Client: What is the target, and where does the binder sit?

Consultant: It is an SRPBCC family protein from Actinomycetota, possibly a single domain of it. The site covers its N-terminal strand and a nearby loop and helical stretch.

Client: The target sequence is: MVVVIEIVRQAHVDAPVDDVWAKVSDAVRAPEWFAFAERVEVRAGDGLGQLRTQHGRWGGKPAEVDQEVIAFEPGRLLAWRHVEERLNGKPAPKFAASTEFRIELAQEDGGTSVTLRSLQEPAGRVKGWLMKAFGAKDVAKAMETSLARLSGEELGQ

The starting nanobody is: QVQLQESGGGLVQAGGSLRLSCAASERTSNIKAMGWFRQAPGREREFLAQITWEDDIAYYAESVKDRTTISRDNAKNTVYLEMNNLNADDTGIYFCAAAETEFSTEEEAYVYWGQGTQVTVSS

Predicted starting complex, target first:
Amino acid sequence: MVVVIEIVRQAHVDAPVDDVWAKVSDAVRAPEWFAFAERVEVRAGDGLGQLRTQHGRWGGKPAEVDQEVIAFEPGRLLAWRHVEERLNGKPAPKFAASTEFRIELAQEDGGTSVTLRSLQEPAGRVKGWLMKAFGAKDVAKAMETSLARLSGEELGQ
Amino acid sequence: QVQLQESGGGLVQAGGSLRLSCAASERTSNIKAMGWFRQAPGREREFLAQITWEDDIAYYAESVKDRTTISRDNAKNTVYLEMNNLNADDTGIYFCAAAETEFSTEEEAYVYWGQGTQVTVSS
């Protein structure tokens, strides 16, 4: 049996949707708020189809994620898929057949609803203890940290 | 002992939606996840979805993921299942279950079971 893992976190940000979009859609600004990224390097393009490399840490070790933007709807949706993952500069073990990350925005009273969503399809059969070891809870915590930083920061700078 | 009570079953038109809820009589520290299974006539009971109780992480059978949402309200000790675009193959008894471990699709990991609620999809 094949399963899909979905991790979702949502917060209210006291800023207009256009200001939030300007920050979250700008790869260079990701380190200001996005706990997954110490740096994001744009390789090619903009908007839909943009290729980028996200640099961060997994278990304290340098990690890189090559990404392709697969949805780009200003003020509403940014999504990317993982093209390749590296740990310590080497191809990471593949336990997921696919991984997608989404940033979803909606206008609401007094600001913007920001939803972070991760979708993972494990490659082949995946045991529950393996998922604990490889970070669904770490993804959830990084999302919470990211939203706290976003909701606590001045936007429009 | 924890008792689980499903509600929201019944007759649904093809193309429609079901929305089930499952209330737990109490929360114990032993419960780590709650999930849904279903059993179609003449078939084995199958896993549909699980949600972790502490971290709110959802785990879906791929075959139903695109039209299924599991969610929870910990203040009410309740888990919900929403499934859209129903067809006749979705007819069966839907069971809520609670596990003392996380991230398992195996029935053996689920120690508390509801009595089940019938969902019938008509055309």

Consultant: Numbering is sequential along each chain, without an antibody scheme. Binding changes reflect how a prediction rates each interface, so structures and outcomes alike are computed, not measured. Each mutant is compared with the parent, the best design so far.

Client: Explain whether p.Asp55Trp/p.Glu102Pro gains or loses affinity relative to the parent.

Consultant: It loses a great deal of predicted affinity. The binder's Asp55 in CDR2 and Glu102 in CDR3 both form salt bridges with target Lys137, and both charges disappear. The mutant cannot be placed reliably, so neither swap can be singled out.

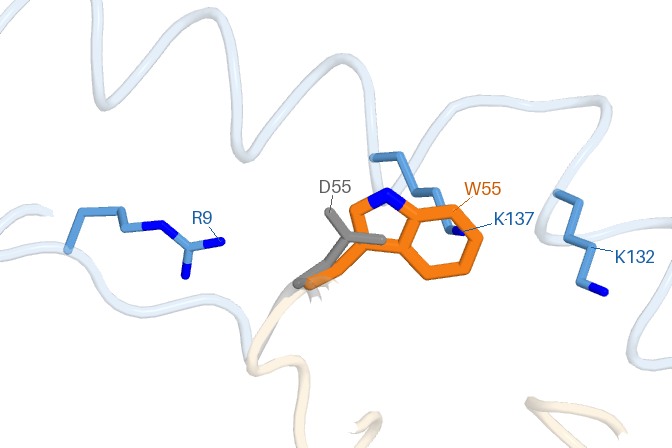
Binder p.Asp55Trp laid onto the parent's pose near target Arg9 and Lys137, with the old side chain gray, the new orange and target residues blue. Here and below, any dashes link polar atoms that lie close in one sampled model; some don't hold up in repeat predictions, and the text doesn't count them.

Client: After p.Asp56Tyr/p.Tyr59Trp, does the binder bind more or less avidly?

Consultant: Far less avidly, the prediction suggests. In the parent's CDR2, Asp56 makes a backbone hydrogen bond to target Arg9, and Tyr59 rests against target Val3 and Ile5. Larger side chains might crowd this strand, but no trustworthy pose emerges to check that.

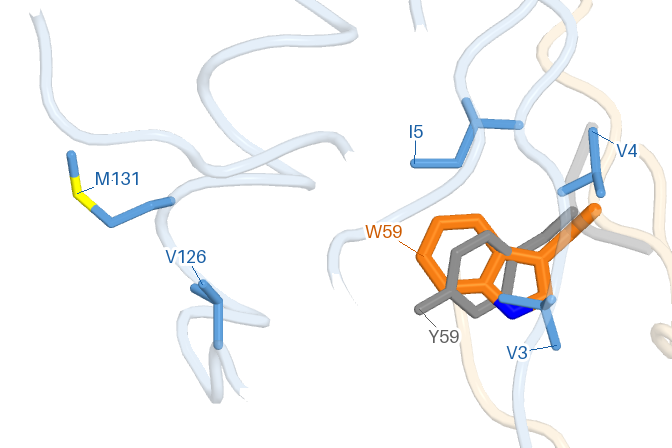
Binder p.Tyr59Trp near target Val3, Ile5 and Met131.

Client: Does p.Asp55Ser/p.Phe103Ile lose affinity?

Consultant: Yes, a large loss is predicted. Serine removes a charge facing target Lys137, and isoleucine replaces the CDR3 ring that lies against target Gly128 and Lys132. Either could matter; the mutant's placement is too uncertain to tell.

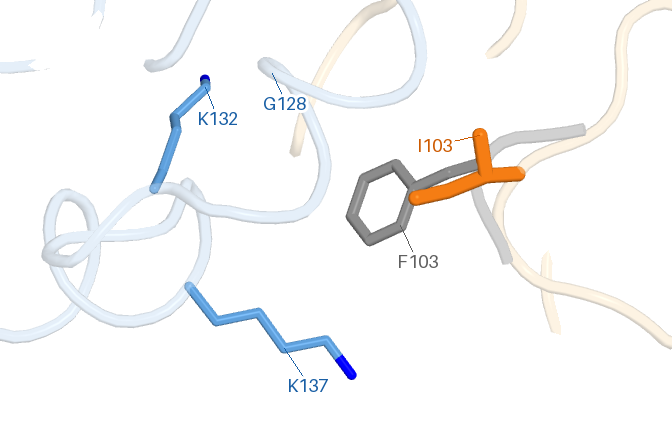
Binder p.Phe103Ile near target Gly128, Lys132 and Lys137.

Client: Gain, loss or no change from p.Tyr59Phe/p.Phe103Tyr?

Consultant: A predicted gain, making this the parent. Phe59 keeps target Val3 and Ile5, a greasy patch that may suit a ring without a hydroxyl. Tyr103 keeps target Lys132 but leaves Gly128. The binder's Asp56 hydrogen bond and Thr105 contact with target Met1 also fade, so the contacts don't readily explain the gain.

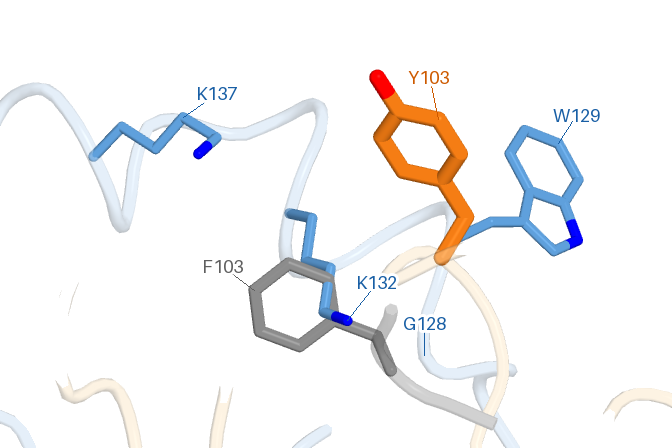
Binder p.Phe103Tyr near target Gly128, Trp129 and Lys132.

Client: Explain whether p.Asp55Glu/p.Tyr103Met gains or loses affinity.

Consultant: It loses heavily in the prediction. Glu55 still touches target Lys137 but forms no salt bridge, despite keeping the charge. Met103 contacts target Ala133 instead of Lys132. The longer acid, the missing ring or both may be responsible.

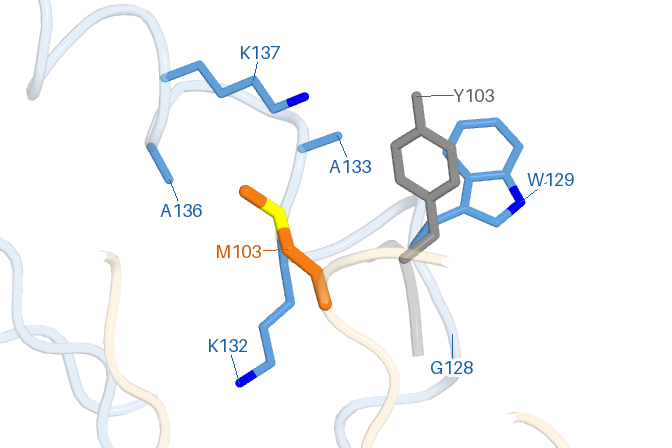
Binder p.Tyr103Met near target Lys132 and Ala133.

Client: After p.Asp55Asn/p.Thr105Phe, is binding more or less avid?

Consultant: Apparently neither; predicted binding is about level, and the parent stays. Asn55 keeps the backbone hydrogen bond to target Arg9 but loses Lys137. In CDR3, Thr105 only grazes target Met1 and Val3, whereas phenylalanine settles against both and Trp129. That hydrophobic contact may offset the lost salt bridge.

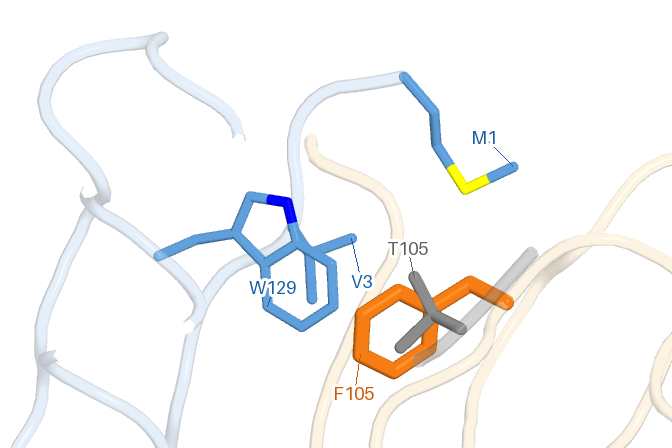
Binder p.Thr105Phe near target Met1, Val3 and Trp129.

Client: Does p.Asp55Leu/p.Asp56Gln lose affinity?

Consultant: Yes, predicted affinity falls sharply. Leu55 touches target Lys137 but cannot pair with its charge, and the binder's Ile57 loses that lysine too. Gln56, like the aspartate, only brushes target Arg9. Removing two acids beside these basic residues plausibly outweighs new polar contacts from the framework.

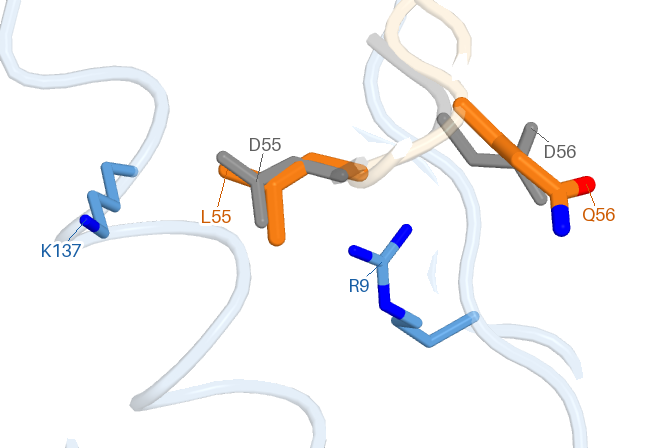
Binder p.Asp55Leu/p.Asp56Gln near target Arg9 and Lys137.

Client: Gain, loss or no change from p.Tyr103Leu/p.Ser104Thr?

Consultant: A large predicted loss. Leu103 meets target Met131 instead of Lys132, while position 104, also in CDR3, remains marginal beside target Gly128. Every mutant so far without an aromatic at 103 fares badly, which suggests the ring matters, though each carries another swap.

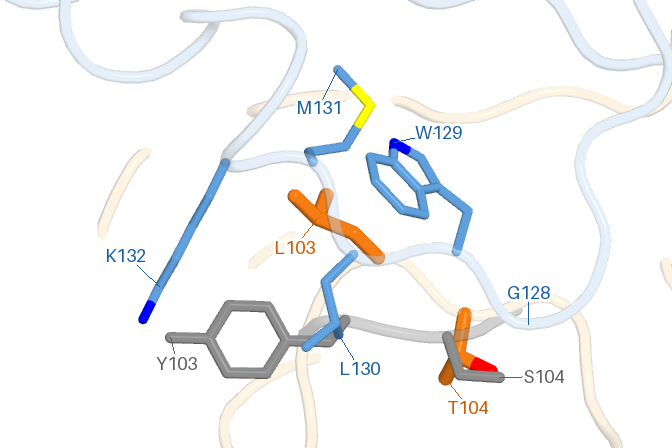
Binder p.Tyr103Leu/p.Ser104Thr, with the old binder laid onto the new pose, near target Gly128, Met131 and Lys132.

Client: Explain whether p.Ile57Tyr/p.Tyr103Ile gains or loses affinity.

Consultant: It is predicted to lose substantially, with no dependable binding arrangement. The parent's Ile57 in CDR2 nestles among target Ile7, Ala136 and Lys137, where tyrosine may be too big. Position 103 also gives up its ring against target Lys132, so the blame is unresolved.

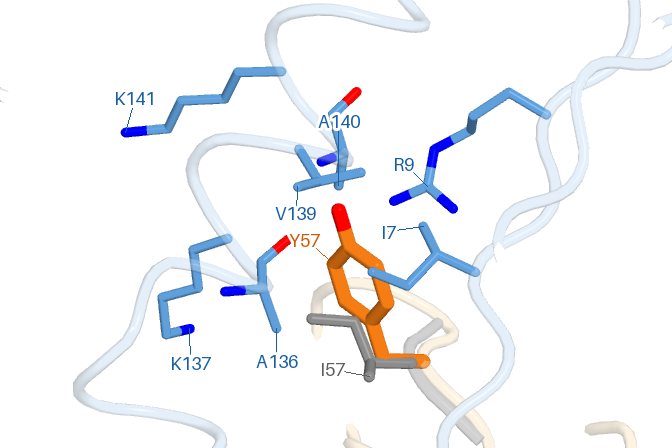
Binder p.Ile57Tyr laid onto the parent's pose near target Ile7, Ala136 and Lys137.

Client: After p.Asp55Trp/p.Ala58His, is binding more or less avid?

Consultant: Neither, by the prediction, so the parent stays. Trp55 trades the salt bridge for a broad contact with target Lys137, Ala140 and Lys141. His58 in CDR2 keeps alanine's backbone pairing with target Glu6, adding a hydrogen bond and side-chain contact there. So Asp55 seems replaceable when other contacts compensate.

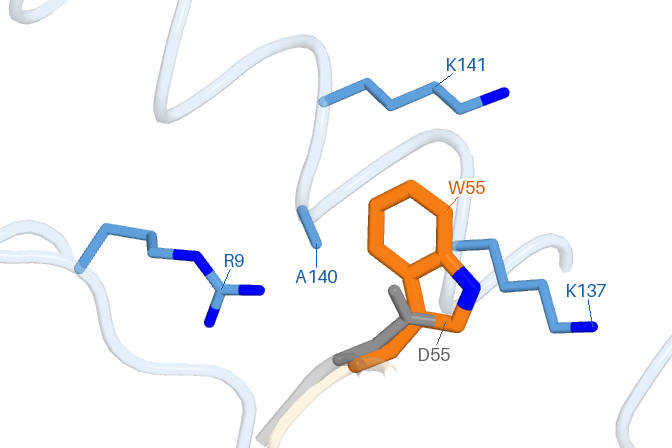
Binder p.Asp55Trp near target Lys137, Ala140 and Lys141.

Client: Does p.Ala58Pro/p.Tyr103His lose affinity?

Consultant: Yes, much of it in the prediction, and the binder docks differently. Proline lacks a backbone NH and distorts strands, which probably explains why position 58 no longer pairs with target Glu6. His103 ends up against target Arg57, away from Lys132.

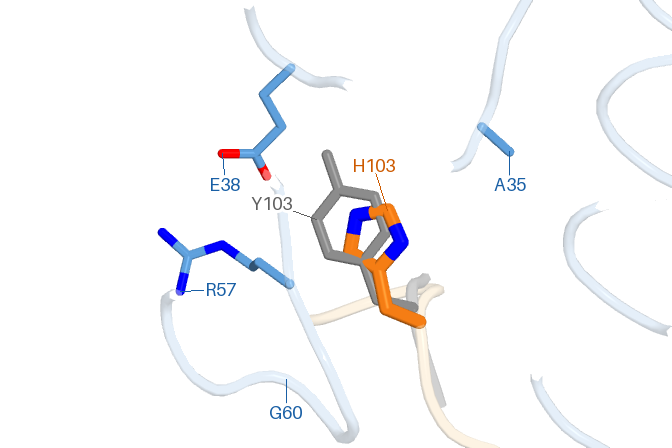
Binder p.Tyr103His, with the old binder laid onto the new pose, near target Glu38 and Arg57.

Client: Gain, loss or no change from p.Phe59Leu/p.Glu102His?

Consultant: A steep predicted loss. Leu59 keeps target Val3 but no longer reaches Ile5, and His102 merely skims target Lys137, where glutamate forms a salt bridge. Hydrophobic cover and charge pairing shrink together, and both may contribute.

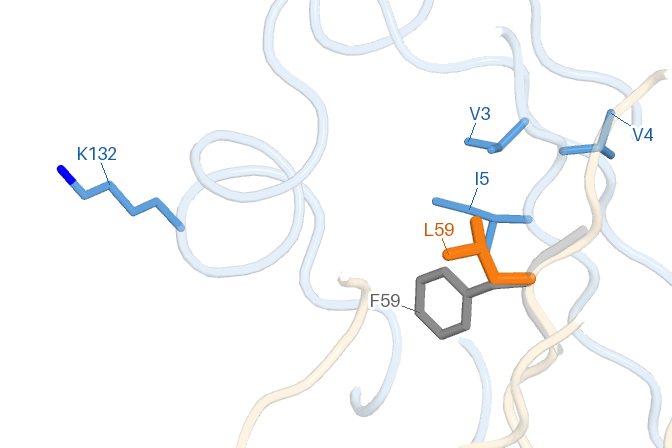
Binder p.Phe59Leu near target Val3 and Ile5.

Client: Explain whether p.Ala58Leu/p.Thr105Leu gains or loses affinity.

Consultant: It gains predicted affinity and becomes the parent. Leu58 preserves the backbone pairing with target Glu6 and lays its side chain against that residue. Leu105 turns a glancing touch on target Met1 and Val3 into solid contact, and the binder's Phe59 picks up target Trp129. More buried nonpolar surface is a likely reason.

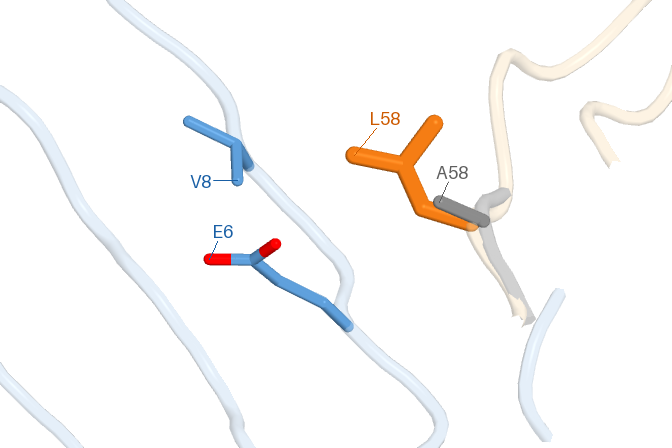
Binder p.Ala58Leu near target Glu6 and Val8.

Client: After p.Ala99Ser/p.Glu102Asp, is binding more or less avid?

Consultant: Predicted binding looks unchanged, so neither swap is kept. Position 99 in CDR3 has no lasting target contact either way. The shorter Asp102 forms its salt bridge with target Lys132 instead of Lys137, suggesting that either lysine can serve.

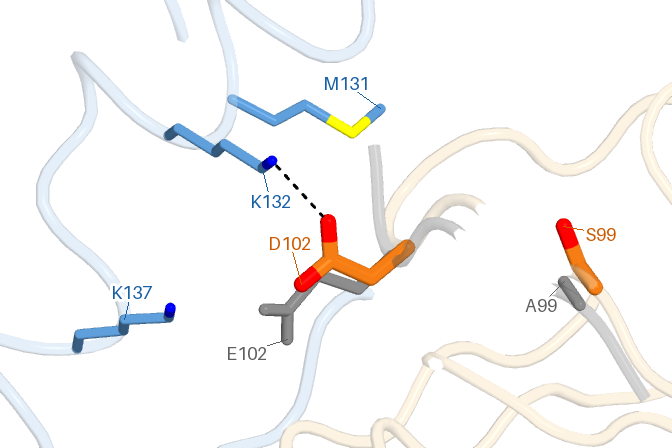
Binder p.Ala99Ser/p.Glu102Asp near target Lys132 and Lys137.

Client: Does p.Ser104Asp/p.Val111Asn lose affinity?

Consultant: No, it gains predicted affinity and takes over as parent. Ser104 only brushes target Trp129, and neither new CDR3 residue holds a target contact. Elsewhere, the binder's Tyr103 gains target Gly128, while Phe59 loses Trp129 and Leu105 loses Met1. The loop may settle differently, but the contacts leave the gain unexplained.

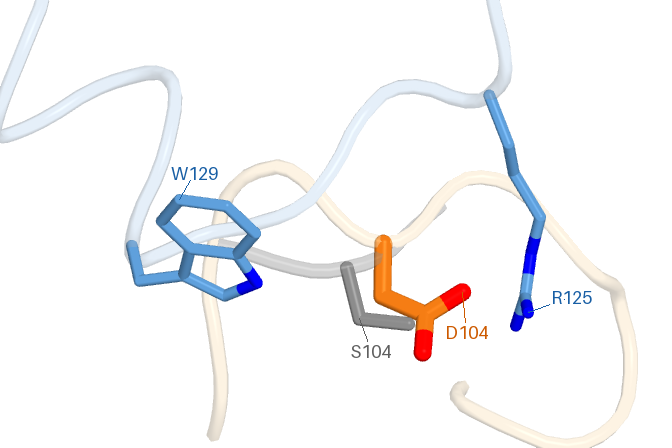
Binder p.Ser104Asp near target Arg125 and Trp129.

Client: Gain, loss or no change from p.Leu58Lys/p.Tyr103Trp?

Consultant: A predicted loss. Trp103 keeps tyrosine's contacts with target Gly128 and Met131, adds a backbone hydrogen bond to Gly128, and reaches Lys132, Ala136 and Lys137. But Lys58 retains only the backbone pairing with target Glu6, and the binder's framework Lys65 loses its salt bridge there. A wider footprint need not mean a better design.

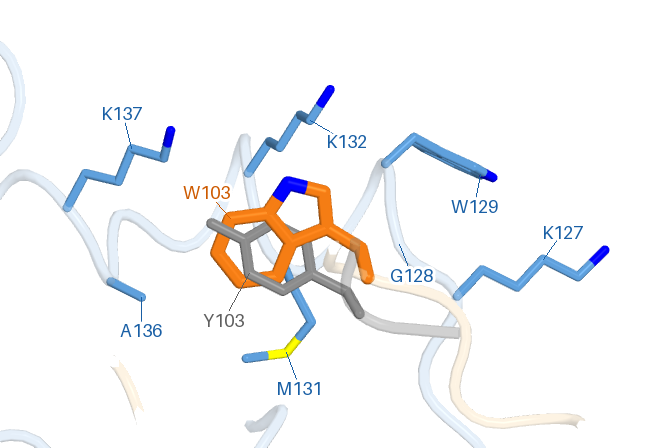
Binder p.Tyr103Trp near target Gly128, Met131 and Lys137.

Client: Explain whether p.Glu102Gln/p.Asp104Gln gains or loses affinity.

Consultant: It loses predicted affinity. Neutral Gln102 drops the salt bridge to target Lys137, position 104 stays out of contact, and the binder's Phe59 slips off target Val3. Negative charge in CDR3 probably suits this lysine-rich surface.

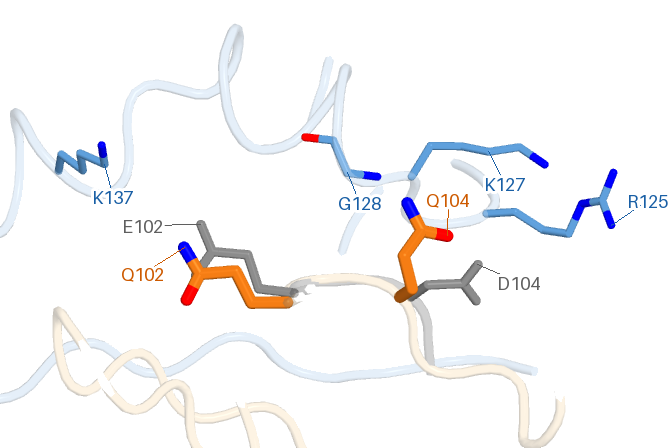
Binder p.Glu102Gln/p.Asp104Gln near target Arg125, Lys127 and Lys137.

Client: After p.Leu58Lys/p.Phe59Tyr, is binding more or less avid?

Consultant: Less avid, the prediction says. The parent's Phe59 touches target Val3, Ile5, Val126 and Met131, whereas tyrosine keeps only Ile5. Lys58 again comes with loss of side-chain contact at target Glu6 and of the binder's Lys65 salt bridge. The two lysines may compete, though the hydroxyl could also be costly.

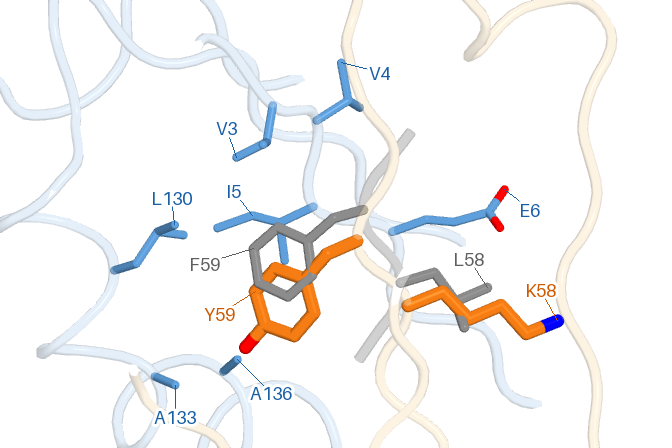
Binder p.Leu58Lys/p.Phe59Tyr near target Val3, Ile5 and Glu6.

Client: Which design is best overall?

Consultant: The one carrying p.Ala58Leu/p.Tyr59Phe/p.Phe103Tyr/p.Ser104Asp/p.Thr105Leu/p.Val111Asn. It has a confidently modelled interface and is predicted to bind far better than the start.

Its sequence is: QVQLQESGGGLVQAGGSLRLSCAASERTSNIKAMGWFRQAPGREREFLAQITWEDDILFYAESVKDRTTISRDNAKNTVYLEMNNLNADDTGIYFCAAAETEYDLEEEAYNYWGQGTQVTVSS

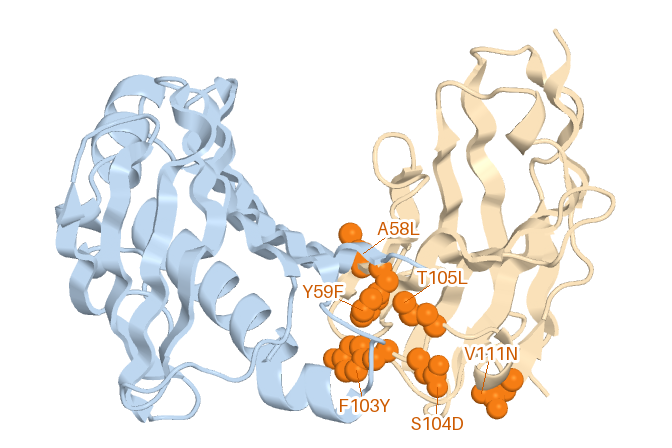
The final complex, with the target pale blue, the binder pale orange and side chains that differ from the start as orange spheres.

Client: What does this target want from a binder?

Consultant: The predictions favor a strand laid along its N-terminal edge, with binder Leu58, Tyr60 and Glu62 pairing through the backbone with target Glu6, Val4 and Val2. They favor hydrophobic side chains around it: isoleucine at binder position 57 against target Ile7 and Ala136, phenylalanine at 59 over Val3, Ile5, Val126 and Met131, and leucine at 105 against Val3 and Val126. Binder Tyr103 covers target Gly128 and Met131.

They also favor acids at binder positions 55 and 102 facing the target's lysines, though 55 allows some alternatives, and binder Lys65 paired with target Glu6. They disfavor proline or lysine at 58, leucine or tryptophan at 59, a nonaromatic residue at 103, and losing the charge at 102. Since the swaps come in pairs, each single-position preference remains an inference.